# Reading a nanobody's interface with a SAM-dependent chlorinase/fluorinase

The surface this nanobody covers is a patchwork of helices and adjoining loops, where hydrophobic side chains lie among charged ones. It belongs to the SAM-dependent chlorinase/fluorinase from Candidatus Verstraetearchaeota.

Target sequence: MIVTLTTDFGGHYVGIMKGVIKRIAPTAEVIDLGTDVQPFDVKGGAFVLYSSYKYFPLGTVHVAVVDPGVGSERRAIAVRSRNYYFVGPDNGVLIPAAREDGVVEMREISNRELFLEDISSTFHGRDIFSPVAAFLANGGEFEKVGGKVEIVKDLEFFREVSEGRAEGEVLFVDRFGNLVTSLIEGDLAEKECVIEFEGKRLRARHARTYSEGREGEILIIKGSSGHYEISVREGSAKEVTGLGVGRRFAVLDP

Starting nanobody: QVQLVESGGGMVQPGGSLRLSCAASGFTFSFYRMSWVRRAPGKGPEWVSDIYGFNGPTYYADSVKGRFTISRDNAKNTLYLQMNSLKPEDTALYYCVKINDWSLYGLESWGQGTQVTVSS

Co-folded model of the target and the binder:
Amino acid sequence: MIVTLTTDFGGHYVGIMKGVIKRIAPTAEVIDLGTDVQPFDVKGGAFVLYSSYKYFPLGTVHVAVVDPGVGSERRAIAVRSRNYYFVGPDNGVLIPAAREDGVVEMREISNRELFLEDISSTFHGRDIFSPVAAFLANGGEFEKVGGKVEIVKDLEFFREVSEGRAEGEVLFVDRFGNLVTSLIEGDLAEKECVIEFEGKRLRARHARTYSEGREGEILIIKGSSGHYEISVREGSAKEVTGLGVGRRFAVLDP
Amino acid sequence: QVQLVESGGGMVQPGGSLRLSCAASGFTFSFYRMSWVRRAPGKGPEWVSDIYGFNGPTYYADSVKGRFTISRDNAKNTLYLQMNSLKPEDTALYYCVKINDWSLYGLESWGQGTQVTVSS
């Protein structure tokens, strides 16, 4: 059984989560799905999970710990979808992926028998989500994680497309400064376009590859996830535009 | 309250067999790793075998590997140890132990033990 980890932290904290999982489920394979999510970036974590979850075997347990509300009143939840399990905070991080796969059942993670005995206010990834993920990976019954829930916090990727205008938001900033957006194939109709945001307008061009642009040119390229990216030829779109996760923009005809 | 009650011990000649049972109650049996631990006269505790929860793996001490088989029946909340080809050095008090892998402090719950005596 596979357990994946999507986190806004790395280093020994991820190693500790793996250690906890292996204590309980020694034959589980633990795979780092995304440990480069920016701190507190729930939407970025949601996108990483959403773009990646389906490449794993059926029954994989996907853990996402991007948890700015840790230690507060936010719930811990588990979602059983058609093909997978999702474990994490009730803050929307699980929802785009779980909804795409098809939500079957959701539960609050409330069975304290499944937690580490001493729970910190700052690391539920170690104390709650890891041991629960291990329980599910070991073949534990989903219903044992806690009481059924009908309503959880939603998270949607903003996208509004009309003739001549496609509005989206930045979902993720990669290590090269490229801006992965909510816009998908079919949203954009022109080779040349204008990116409009916060009262500014920048010329950009649709390209199939980064090499089609001139140095410093702003490009819009469909990435491997099926989402358009705003990129700069031999540069950083984040630095050039100042856009980051959650910021909205429009792509217009010239 | 956790309760672990071992049975099936007794006297047997070398080369004989015994099957130990441990009836468990007061906790969700299927969740937890279970162990057999033995204590020979005048000696400290010696780990014999582990079985992990649900469909988890089994592990054995080298001294019993190939002769003993640990198993569990999660529907009956019962742990077993099948002991074959018994030797005088297997003479010990055998304990059923619940291991809480969710506890960092290594919390264990022990039964009272069942005596196994192997002698001519």

Three stretches of the target form the site: R23 to T27, E113 to D118, and F135 to G140. The binder meets them with its three variable loops, CDR1, CDR2 and CDR3. Numbering runs sequentially along each chain and follows no antibody scheme.

Every structure and outcome here is computed, and nothing is measured in a lab. Each trial changes the binder and compares it with the parent, the best design so far.

## Trial 1: P57T + W102Y

What happens when P57 in CDR2 becomes threonine and W102 in CDR3 becomes tyrosine?

Result: Predicted affinity falls. In the parent, P57 rests against target P26 and T27. W102 lies against target I24, L114 and F115, hydrogen-bonds to the L114 backbone, and pairs its own backbone with that of E117. The variant cannot be placed reliably, and this trial does not separate the two changes.

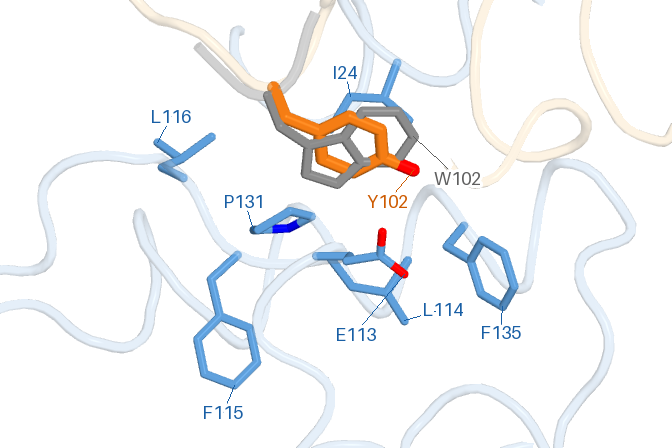
W102Y near target I24, L114 and F115, with the old side chain gray, the new one orange and target residues blue. These views use one predicted model apiece and draw its polar contacts as dashes; only those that persist from model to model count as bonds in the text.

## Trial 2: T28S

Does it matter if T28 in CDR1 loses a methyl group to become serine?

Result: Predicted binding is about the same, and the parent stays. Both side chains hydrogen-bond to target E113, which suggests that the shared hydroxyl does the work and the methyl adds little.

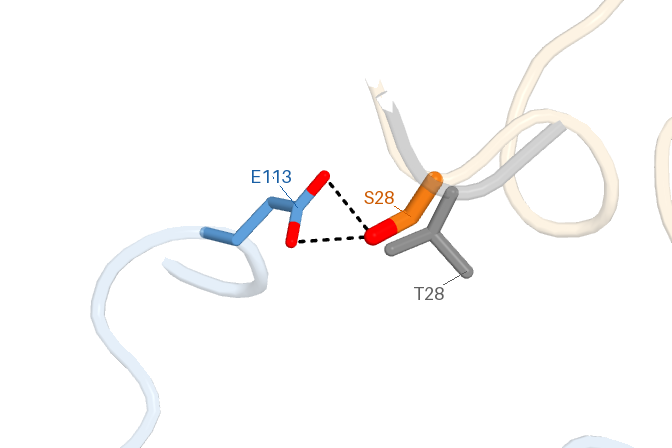
T28S beside target E113.

## Trial 3: Y52W

How does the design fare with tryptophan in place of Y52 in CDR2?

Result: Predicted binding is far weaker. The tyrosine sits against target P26, a common pairing of aromatic ring and proline. The larger indole may not fit the same space, though the variant's position is too uncertain to confirm this.

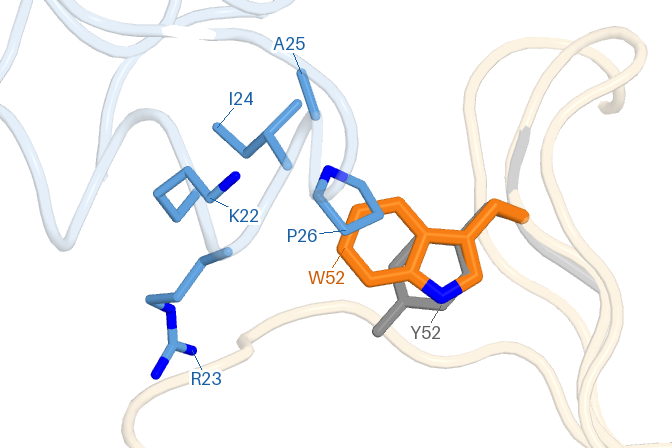
Y52W overlaid on the parent's pose, near target R23, I24 and P26.

## Trial 4: F31D

What does aspartate do in place of F31 in CDR1?

Result: Predicted affinity falls steeply. The phenyl ring contacts target E113, L114, F135 and K144. No dependable pose emerges for the variant, but a negative charge is probably a poor neighbor for hydrophobic L114 and F135 and for acidic E113.

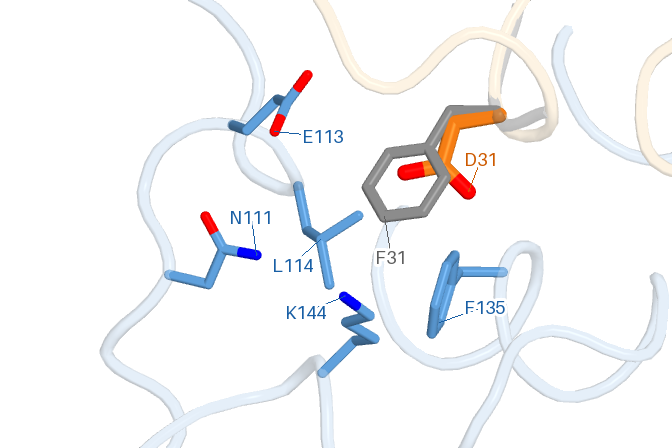
F31D overlaid on the parent's pose, among target E113, L114, F135 and K144.

## Trial 5: F31I + L104I

What if isoleucine replaces both F31 in CDR1 and L104 in CDR3?

Result: Predicted affinity rises, and both changes enter the parent. I31 stays against target F135, with a smaller footprint than the ring had. L104 only grazes target R23 and L116, and I104 grazes just R23. Unlike aspartate, isoleucine keeps position 31 hydrophobic, but the contacts do not explain the gain or show which change supplies it.

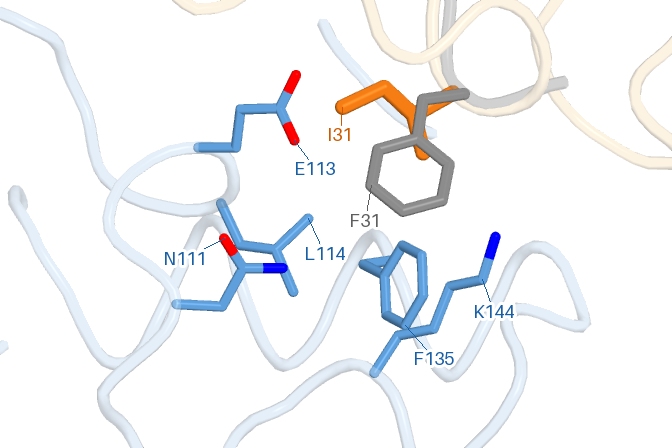
F31I with target E113, L114, F135 and K144.

## Trial 6: T28A + G53Q

What follows when T28 becomes alanine and G53 in CDR2 becomes glutamine?

Result: The pair makes predicted binding much weaker. Alanine lacks the hydroxyl that threonine and serine offer to target E113. G53 lies just within reach of target N138, where a long side chain could crowd the loop. Either change could be responsible, and the variant's placement is unresolved.

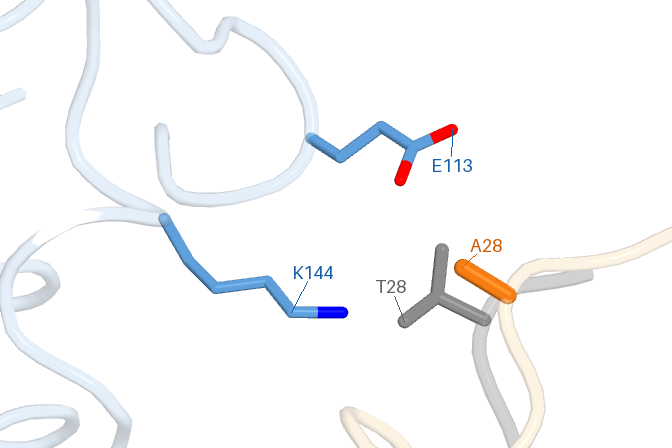
T28A near target E113 and K144.

## Trial 7: D101W + W102V

How does CDR3 respond to tryptophan at 101 and valine at 102?

Result: There is a large fall in predicted affinity. The parent's D101 lies against target R23 and I24 and makes a backbone hydrogen bond with R23, while W102 covers target I24, L114 and F115. Losing the acid beside an arginine could hurt, as could removing the ring from that hydrophobic patch. There is no trustworthy pose to decide between them.

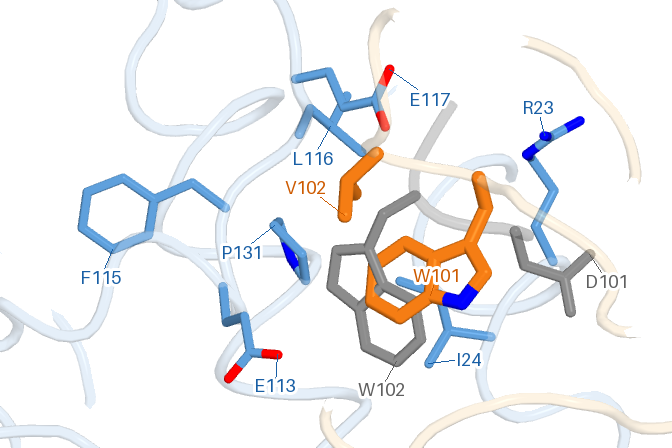
D101W + W102V overlaid on the parent's pose, near target R23, I24, F115 and E117.

## Trial 8: Y32N + D101G

What is the effect of trimming Y32 in CDR1 to asparagine and D101 to glycine?

Result: Predicted binding is again far weaker. Y32 only brushes target E113 in this parent, whereas D101 is seated against target R23 and I24. Glycine removes that side chain and may loosen CDR3, but the new contacts are uncertain and Y32N may contribute too.

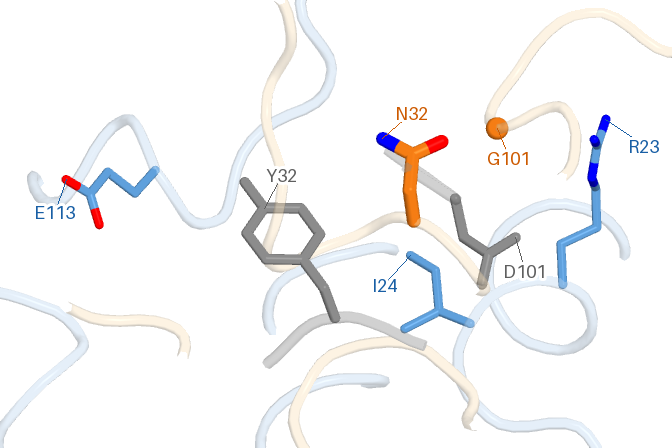
Y32N + D101G with target R23, I24 and E113.

## Trial 9: W102Y + L107K

What comes of pairing tyrosine at 102 with lysine at 107, both in CDR3?

Result: Predicted binding is stronger, and this variant becomes the parent. L107 scarcely reaches target E117, but K107 forms a salt bridge with it. Y102 keeps the contacts with target I24 and L114 and the backbone bond to E117. It gives up F115 and the hydrogen bond to L114, and picks up P131.

The new charge pair is a plausible source of the gain, though neither change is tested alone. Since tyrosine is acceptable here, P57T becomes the likelier cause of the loss in trial 1.

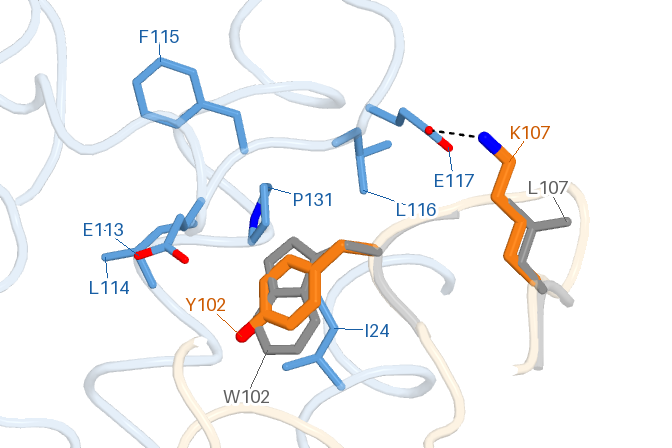
W102Y + L107K with target I24, L114, E117 and P131.

## Trial 10: F54Y

What does adding a hydroxyl to F54 in CDR2 do?

Result: Predicted affinity rises, so Y54 is carried forward. Like phenylalanine, tyrosine lies across target F135, G139 and G140, and it also reaches E141 and K144. A hydroxyl may suit that charged edge better than a bare aromatic tip does, although this need not mean that the extra contacts are essential.

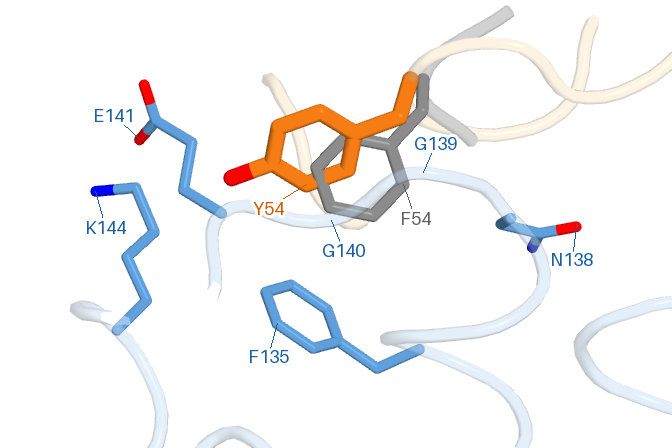
F54Y beside target F135, G139, G140, E141 and K144.

## Trial 11: Y52V + I104Q

Where do valine at 52 and glutamine at 104 leave the design?

Result: Predicted affinity drops sharply. Y52 contacts target I24 and P26 in this parent, while I104 only skims target R23. The variant has no well-defined pose, and the changes cannot be separated. Taken with Y52W, however, the loss suggests that tyrosine's size and shape suit position 52.

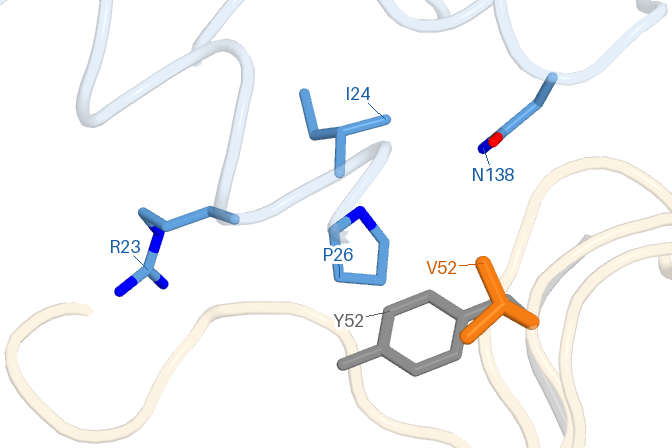
Y52V overlaid on the parent's pose, near target I24 and P26.

## Trial 12: P57W

What happens when tryptophan takes the place of P57?

Result: Predicted binding becomes much weaker. Proline touches both target P26 and T27, whereas tryptophan contacts and hydrogen-bonds to T27 but leaves P26. Elsewhere, binder N55 gains a hydrogen bond to target N138, and binder N100 replaces S103 in bonding to target E117. The new bonds apparently cannot make up for proline's fit or its restraint on the loop.

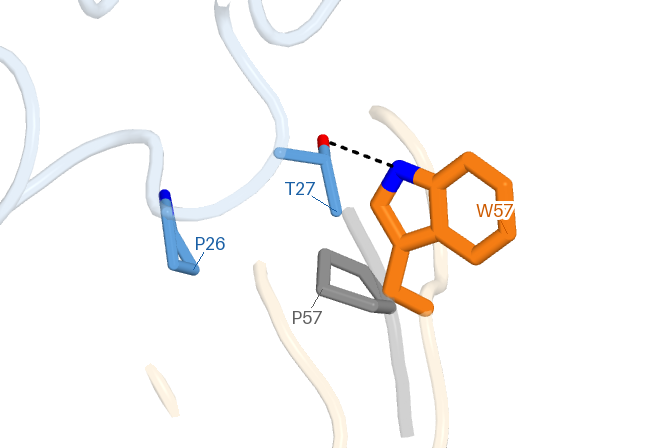
P57W next to target P26 and T27.

## Trial 13: G56Q + P57L

How does CDR2 take glutamine at 56 together with leucine at 57?

Result: Predicted affinity falls a long way. The parent's G56 has only a glancing contact with target N138, while P57 sits against target P26 and T27. The variant's contacts cannot be read with confidence. Glycine and proline often shape tight turns, so replacing both may distort the loop.

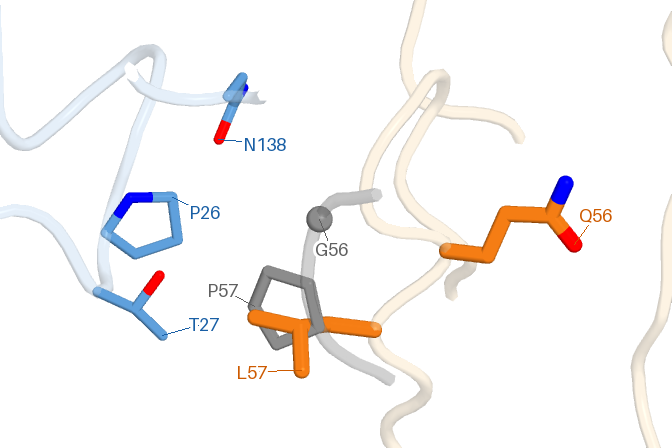
G56Q + P57L near target P26, T27 and N138.

## Trial 14: D101L

What if D101 becomes leucine, similar in shape but uncharged?

Result: This single change leaves predicted binding far weaker. L101 retains the backbone hydrogen bond with target R23 and the contact with I24, but no longer nestles against R23. Further away, binder K107 loses its salt bridge to target E117 and binder Y54 leaves target F135. New hydrogen bonds, from Y54 to target E141 and from binder N100 to E117, do not compensate. Aspartate's charge beside R23 may help align the wider interface.

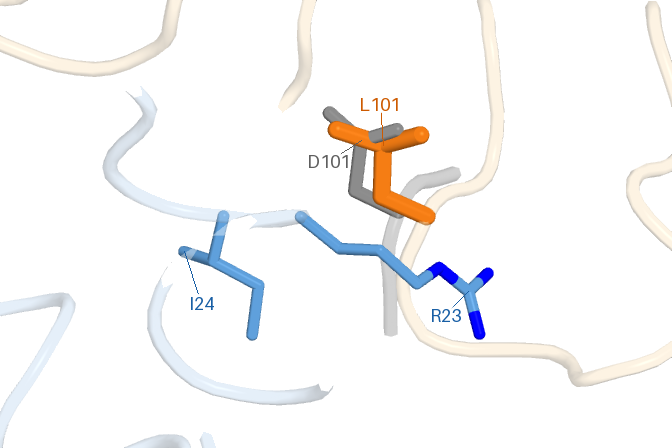
D101L beside target R23 and I24.

## Trial 15: Y54V + Y59M

What is the effect of turning CDR2's Y54 into valine and Y59 into methionine?

Result: Predicted affinity holds roughly level, and the parent is kept. V54 still covers target F135, G139 and G140 but falls short of E141 and K144. M59 settles against target P26, where Y59 only brushed P26 and T27. The changes may offset each other, or each may matter little.

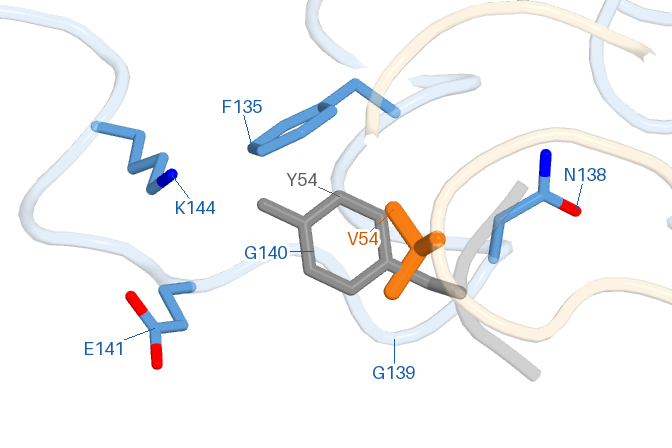
Y54V with target F135, G139, G140, E141 and K144.

## Trial 16: Y54L

How does leucine compare with tyrosine at position 54?

Result: Predicted binding is stronger, and L54 is kept. Leucine holds on to target F135 and G140 and adds N138, while giving up G139, E141 and K144. Elsewhere, binder I31 loses contact with target E113, and binder D101 with target I24. Binder N100 takes over from S103 in bonding to target E117, but that swap also accompanies the loss in trial 12. A better local fit around F135 and N138 is a likelier explanation.

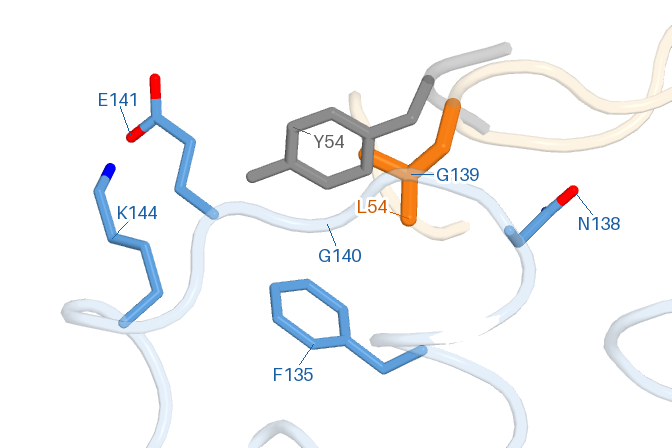
Y54L among target F135, N138 and G140.

## The design with F31I + F54L + W102Y + L104I + L107K

The variant from trial 16 is the best of the series, with far stronger predicted binding than the start and a confidently modelled interface.

Final sequence: QVQLVESGGGMVQPGGSLRLSCAASGFTFSIYRMSWVRRAPGKGPEWVSDIYGLNGPTYYADSVKGRFTISRDNAKNTLYLQMNSLKPEDTALYYCVKINDYSIYGKESWGQGTQVTVSS

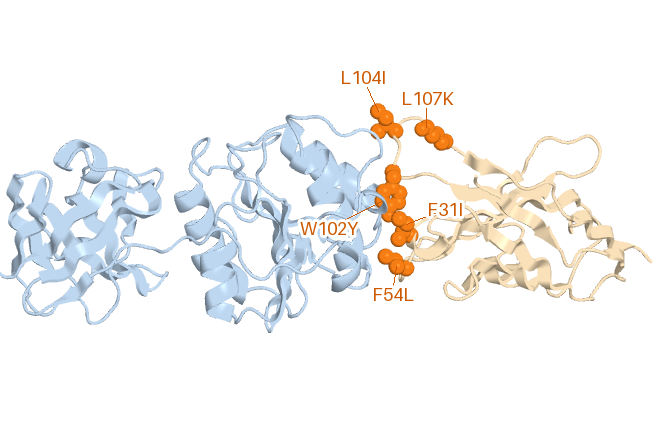
The whole final complex, with the target pale blue, the binder pale orange and the side chains that differ from the start as orange spheres.

## What this target wants from a binder

Around target L114 and F135, the predictions favor hydrophobic side chains of moderate size: isoleucine at binder position 31 and leucine at 54. Beside target E113, they support a small hydroxyl-bearing residue at 28, either threonine or serine.

At target P26 and T27, they favor keeping binder Y52 and P57. Every variant that replaces either has weaker predicted binding. In the same loop, G53 and N55 make backbone hydrogen bonds with target N138.

In CDR3, the favored arrangement is aspartate at 101 against target R23, an aromatic ring at 102 over target I24 and L114, and lysine at 107 opposite target E117. Hydrogen bonds from binder N100 and the Y102 backbone also hold E117, while binder S103 makes a backbone bond with R23.

The predictions argue against an acid at 31, tryptophan at 52 or 57, and loss of the acid at 101. Replacing the glycines at 53 and 56 also looks risky, although that evidence comes only from paired changes.